# Minibinder mutations against an alpha beta superfamily hydrolase

The target is an alpha beta superfamily hydrolase from Lactobacillaceae.

Target sequence: MRKRNNVQKNGILLVGASQGGAVSALTASRHPRHIGALALMYPAFSITADAQARYSSYSQVPNRPDIFGITVGKAYYRGLFDMDLTHDATKFNGPVLIVHGQADDTVPIRYSRQAQHNFRNATLKEIPNARHGFSGADLNRSIKYMDDFVDNLKS

Starting binder: MFRVIQPDDEGALEAMADFLFEVVKEAEKEREEAGPAARSTVSFREAWEAYQKAFAAHLARARRRGSVNPTSDGIIFAQFG

Predicted starting complex, target first:
Amino acid sequence: MRKRNNVQKNGILLVGASQGGAVSALTASRHPRHIGALALMYPAFSITADAQARYSSYSQVPNRPDIFGITVGKAYYRGLFDMDLTHDATKFNGPVLIVHGQADDTVPIRYSRQAQHNFRNATLKEIPNARHGFSGADLNRSIKYMDDFVDNLKS
Amino acid sequence: MFRVIQPDDEGALEAMADFLFEVVKEAEKEREEAGPAARSTVSFREAWEAYQKAFAAHLARARRRGSVNPTSDGIIFAQFG
Repeated sequence: MRKRNNVQKNGILLVGASQGGAVSALTASRHPRHIGALALMYPAFSITADAQARYSSYSQVPNRPDIFGITVGKAYYRGLFDMDLTHDATKFNGPVLIVHGQADDTVPIRYSRQAQHNFRNATLKEIPNARHGFSGADLNRSIKYMDDFVDNLKS
Repeated sequence: MFRVIQPDDEGALEAMADFLFEVVKEAEKEREEAGPAARSTVSFREAWEAYQKAFAAHLARARRRGSVNPTSDGIIFAQFG
């Protein structure tokens, strides 16, 4: 009998939302043999571009930068200006699901469209009229996309 | 099995990724020790809703301290196969 399941050794799925999506994608890209699949909900792939639009370099970041009316520490930006998430994404070969709302004003959907292009095996599910974060019908739709994705991983 | 992981909200993105990888290595070890019969009984919806509740509580605590990462959401960790 063929041992198809034994050939597929990477049985860990990372699911991340927003910044957790970017962290999950970075982790998988740097450790591709340890991660079997990714599911990314409105992932914050704009994070480096947002920093670069506000500050020319890490040294220009104030000690208490304000992000959307919330003060964070300068350490949040450490290494961010030198990061190349687009290049890192090319290192992951496993299946990727991206779910993103078309009306997301926090992380514009164009970043997920670019990410889908950069990943070797990614599917992007766009949700019309959805903003950052899902609730109600949009949440139910995203969960269905996830359930279908997970079912296909098992087949 | 689904596990909710709350990243450190004051660290750099790379430090969060290093922490997540340590969790992944522990999960691989647990999966190997439990064997192929081990399976999660918690649905994805249940895990996602638990995460959203934990994240909301985390955000409320961080706002009272005056320091929070507004783009930091939790990471749901799952095993398959």

No binder here has been made or assayed; all structures and binding effects are predictions.

## Design 1: Phe80 to Leu

Given Phe80 to Leu, the variant is expected to bind about as well as the starting binder. Near the binder's C terminus, Phe80 makes a backbone hydrogen bond with target Gly11 and lies against a patch including Ile12, Leu13 and Leu153. Leucine only grazes Gly11, so the ring's contacts seem dispensable.

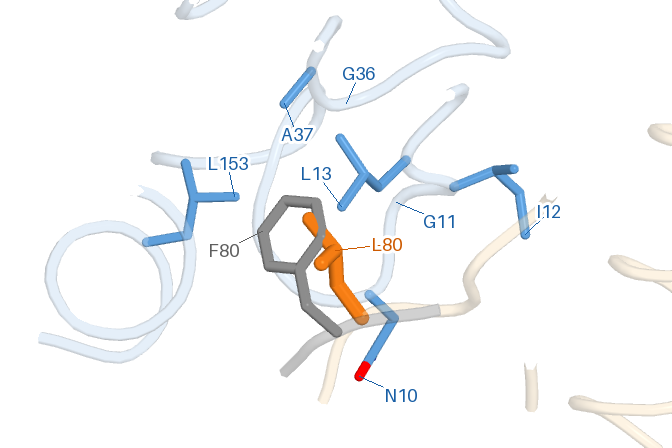
Phe80 to Leu, with the old side chain gray, the new one orange, and target residues including Gly11, Leu13 and Leu153 blue. Here and below, any dashes link polar atoms that lie close in one sampled model; the text follows the consensus of the predictions, so the two can differ.

## Design 2: Ala12 to Glu and Phe80 to Asn

Between the start and this double mutant, neither is predicted to be the better binder. Loop residue Glu12 forms a salt bridge with target Arg78, which alanine hardly reaches. Asn80 keeps the backbone bond to target Gly11 but loses the ring's packing. The mutations may offset each other, or both may matter little.

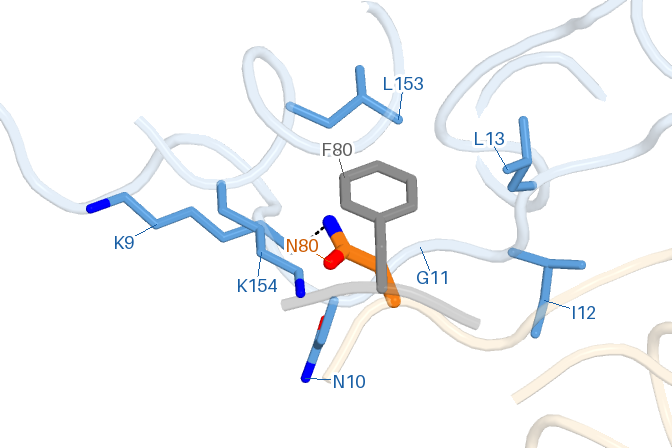
Phe80 to Asn near target Gly11, Ile12 and Leu13.

## Design 3: Phe80 to Ile

Modelling Phe80 to Ile suggests essentially unchanged binding. Isoleucine rests against target Gly11, Ile12 and Leu13, without the backbone bond or phenylalanine's reach to Leu153. The position appears tolerant of quite different side chains.

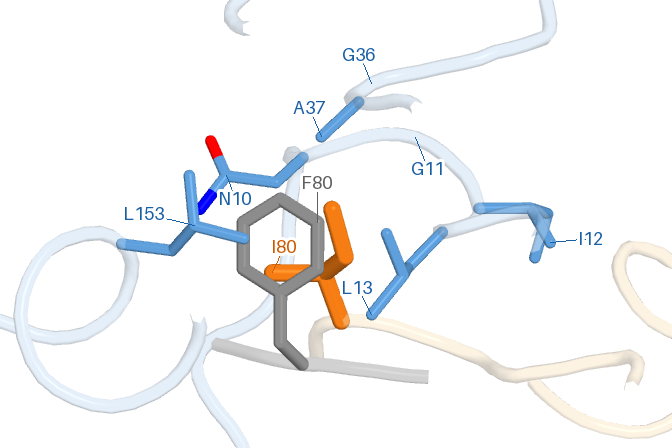
Phe80 to Ile near target Gly11, Ile12 and Leu13.

## Design 4: Pro70 to Met

With Pro70 to Met, binding is expected to stay level with the start. This loop proline sits against target Ile67 and Ile70, whereas methionine just brushes target Val72. Binder Leu13 also trades target Val23, Leu26 and Met83 for Leu80 and Leu85, with no evident net benefit.

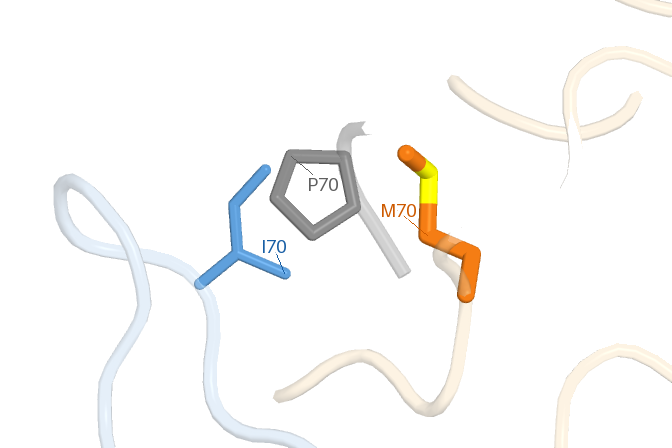
Pro70 to Met near target Ile70, with the old binder overlaid on the new pose.

## Design 5: Ala12 to Arg

Checked in silico, Ala12 to Arg looks like a wash. Like alanine, arginine only skims target Ala75 and Tyr76, so its length and charge apparently find no partner.

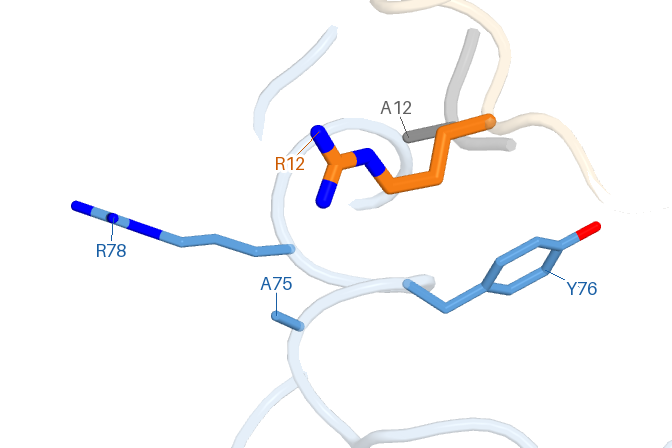
Ala12 to Arg beside target Ala75, Tyr76 and Arg78.

## Design 6: Ser72 to Ala

Given Ser72 to Ala, predicted binding matches the start. This loop position loses a backbone hydrogen bond to target Gln19 and retains no stable contact, suggesting that the bond contributes little.

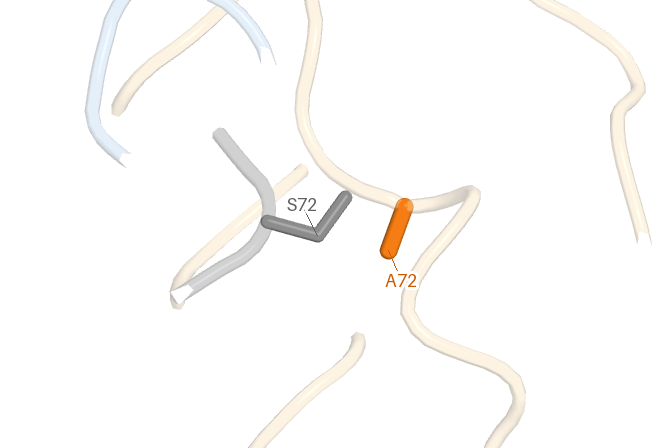
Ser72 to Ala, with the old binder overlaid on the new pose and no target residue close enough to draw.

## Design 7: Ala17 to Leu and Val24 to Leu

Neither the start nor this double leucine variant has a predicted edge in binding. On the binder's first helix, Leu17 adds target Val23 to its Leu26 contact, while Leu24 keeps target Ile35 and exchanges Ile12 for Leu14. Binder Leu13 loses target Val23 and Leu26, so the added bulk may simply redistribute packing. The start remains the best design so far.

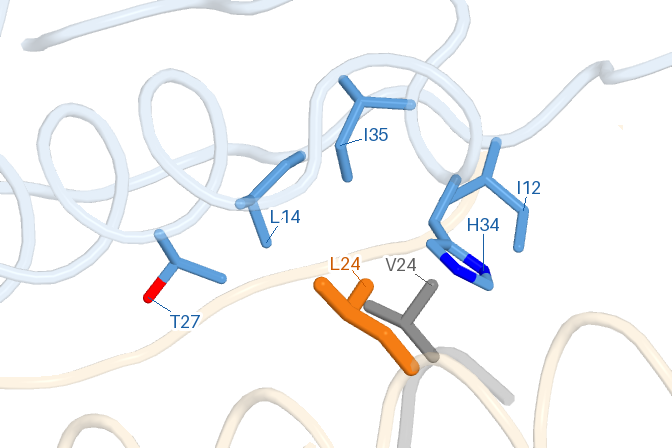
Val24 to Leu among target Ile12, Leu14 and Ile35.

## Design 8: Ala12 to Pro and Ala78 to Tyr

Modelling Ala12 to Pro with Ala78 to Tyr suggests better binding. On the binder's strand, Tyr78 preserves the backbone pairing with target Leu13 and extends to Val150 and Lys154, whose nonpolar portions suit an aromatic ring. Pro12 settles against target Arg78 and may stiffen the loop before the first helix. Neither mutation can be credited alone, and both carry forward.

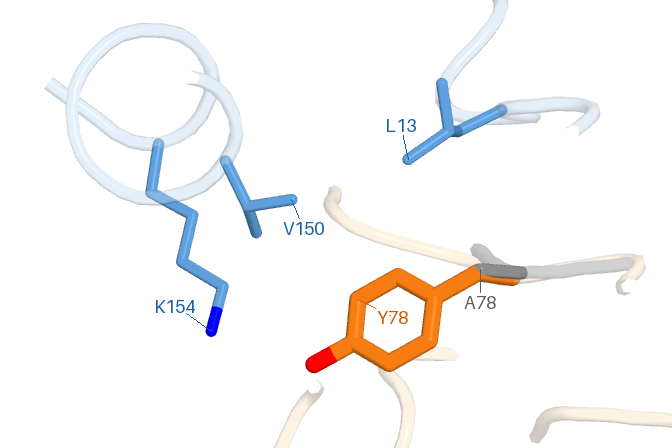
Ala78 to Tyr with target Leu13, Val150 and Lys154.

## Design 9: Arg31 to Gln

With Arg31 to Gln, binding is expected to stay level with the best design so far. On the first helix, arginine only grazes target Lys9 through Ile12. Glutamine rests against target Asn10, apparently too small a gain to matter.

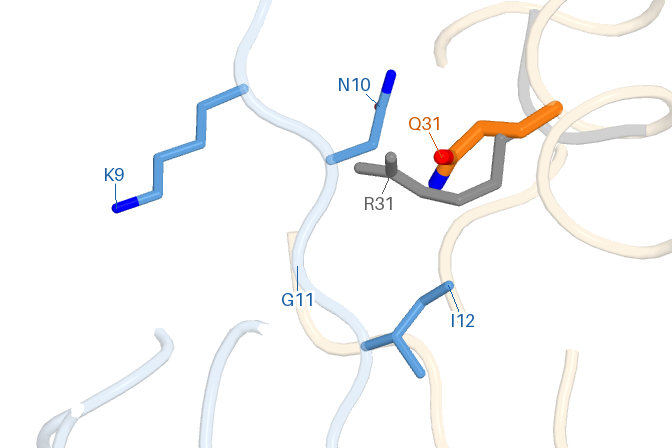
Arg31 to Gln beside target Lys9 through Ile12.

## Design 10: Ala17 to Gln

Computationally, Ala17 to Gln looks like a tie with the best design so far. Glutamine keeps this helix position's contacts with target Leu26 and Thr27 and adds hydrogen bonds to Arg30 and His31. Those bonds may only repay the cost of stripping water from the polar groups.

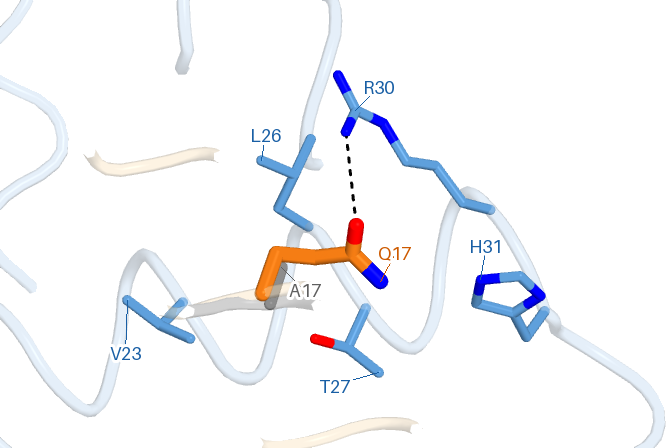
Ala17 to Gln with target Leu26, Thr27, Arg30 and His31.

## Design 11: Leu20 to Ala and Ile75 to Met

Given Leu20 to Ala and Ile75 to Met, the variant is expected to equal the best design so far. On the first helix, Ala20 loses target Leu14 and scarcely reaches Thr27. On the strand, Met75 keeps target Gly20 and Val23 and adds Ser24. The longer side chain may compensate for the shorter one.

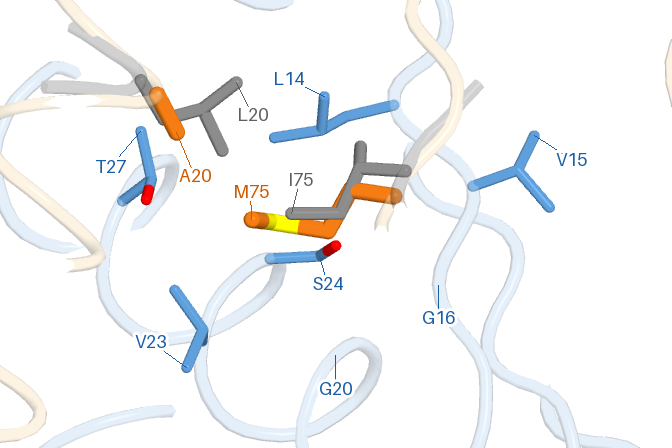
Leu20 to Ala and Ile75 to Met around target Leu14, Val23, Ser24 and Thr27.

## Design 12: Trp48 to Tyr

Of the best design so far and the Trp48 to Tyr variant, neither is predicted to bind better. From the second helix, both rings contact target Met41, Leu139 and Ile143, so the smaller aromatic seems sufficient. Trp48 stays.

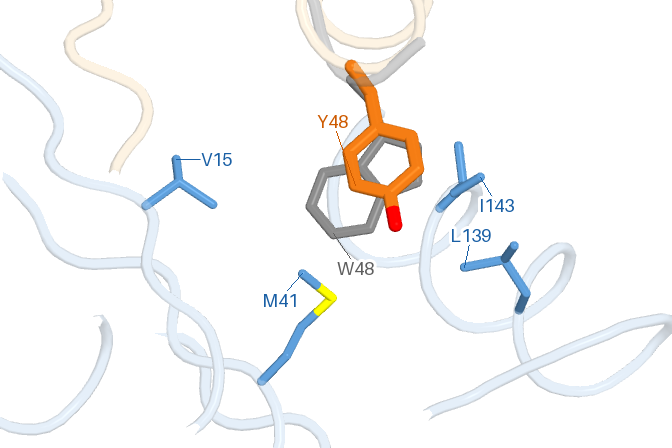
Trp48 to Tyr against target Met41, Leu139 and Ile143.

## Design 13: Thr71 to Tyr

Modelling Thr71 to Tyr suggests far better binding. Threonine in this loop hardly meets target Gln19. Tyrosine nestles among target residues including Ala44, Ile47, Ile67, Phe68, Tyr76 and Val107 and hydrogen-bonds to Asp50, while its backbone bonds to target Ser18 and Gln19.

A largely hydrophobic pocket containing an acid plausibly suits a ring tipped with a hydroxyl. Binder Asp9 also gains a hydrogen bond to target Gln19, and binder Gly74 a backbone bond to target Ala17. Tyr71 carries forward.

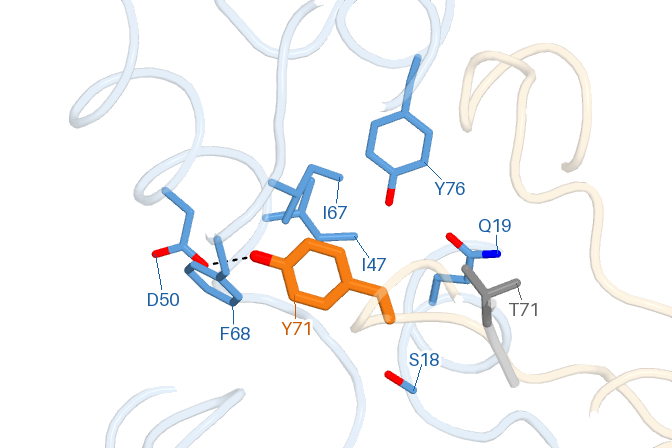
Thr71 to Tyr among target Ile47, Asp50, Phe68 and Tyr76, with the old binder overlaid on the new pose.

## Design 14: Phe44 to Met

With Phe44 to Met, binding is expected to increase over the best design so far. This second-helix position keeps target Met146 and Val150 while exchanging Val15 for Asp147. Binder Arg45 gains a hydrogen bond to target Asn140, and binder Trp48 shifts from target Ile143 to Met146. A flexible side chain may let the facing helices fit together better. Met44 carries forward.

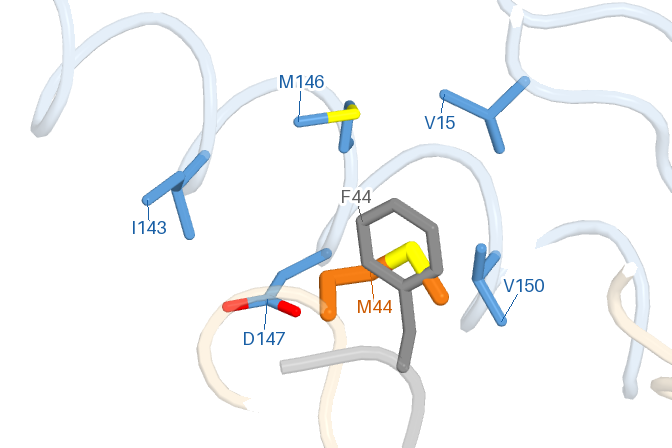
Phe44 to Met beside target Met146, Asp147 and Val150.

## Design 15: Pro12 to Val

Checked in silico, Pro12 to Val looks like a downgrade. Both residues touch target Ala75 and Arg78, but elsewhere binder Met16 loses target Tyr76, binder Tyr71 loses target Ile67, and binder Ser67 loses its bond to the backbone of target Thr71. Proline's rigidity may help position these contacts, and Pro12 stays.

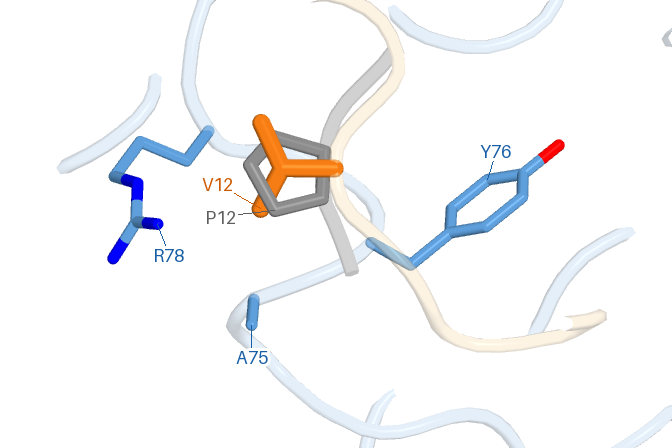
Pro12 to Val beside target Ala75, Tyr76 and Arg78.

## Design 16: Glu10 to Pro

Given Glu10 to Pro, the variant is expected to fall far short of the best design so far. Proline lies against target Tyr76, which the loop glutamate only brushes. However, binder Pro12, Met16 and Ser67 lose their respective contacts with target Ala75, Tyr76 and Thr71. Proline here may distort the loop, though the contacts alone do not explain so large a drop. Glu10 stays.

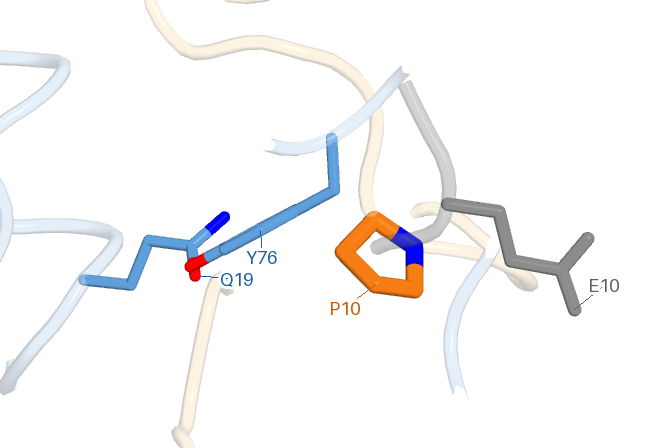
Glu10 to Pro near target Gln19 and Tyr76.

## Design 17: Asp73 to Gly

Of the best design so far and the Asp73 to Gly variant, the variant is the better predicted binder. The loop aspartate presses on target Ala17 and Ser18, whereas glycine only skims that stretch. Binder Tyr51 gains target Ala17, while binder Leu13 and Asn69 lose contact with target Gln19. The contacts do not readily explain the gain; glycine may ease a tight turn or spare the burial of a charge. Gly73 is kept.

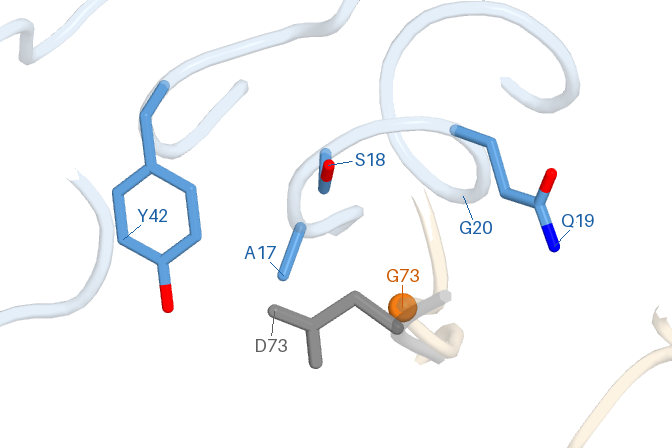
Asp73 to Gly beside target Ala17, Ser18, Gln19 and Gly20.

## The resulting binder

Design 17 is the best overall and is predicted to bind far better than the start, with a confidently modelled interface. It carries Ala12 to Pro, Phe44 to Met, Thr71 to Tyr, Asp73 to Gly and Ala78 to Tyr.

Final sequence: MFRVIQPDDEGPLEAMADFLFEVVKEAEKEREEAGPAARSTVSMREAWEAYQKAFAAHLARARRRGSVNPYSGGIIFYQFG

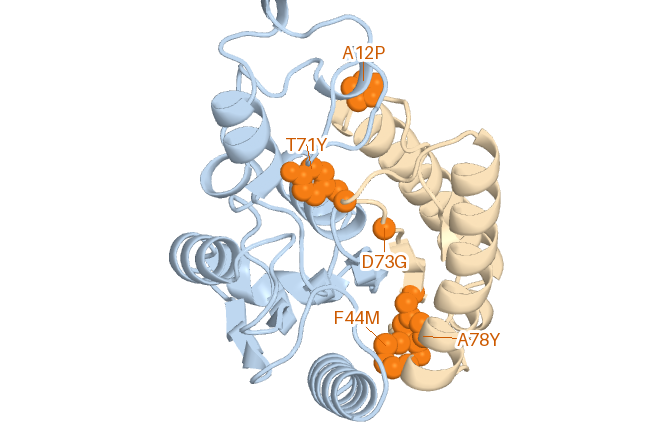
The final complex, with the target pale blue, the binder pale orange and side chains that differ from the start as orange spheres.

## What this target wants

Above all, the predictions favor tyrosine at binder position 71, filling the hydrophobic pocket around target Ile47 and Phe68 and bonding to Asp50. They also favor glycine at 73 and flexible, nonpolar methionine at 44. Proline at 12 and tyrosine at 78 help as a pair, and proline outperforms valine at 12.

The modelled interface also rests on backbone pairing of binder Gly74, Ile76, Tyr78 and Phe80 with target Ala17, Val15, Leu13 and Gly11. The binder's first helix supplies hydrophobic packing through Leu13, Met16, Leu20, Phe21 and Val24, and position 48 accepts either tryptophan or tyrosine.

The predictions argue against proline at binder position 10. They show no advantage from extra hydrogen bonds at 17, a charge at 12 or the substitutions tried at 80, so added contacts alone are a poor guide to a better design.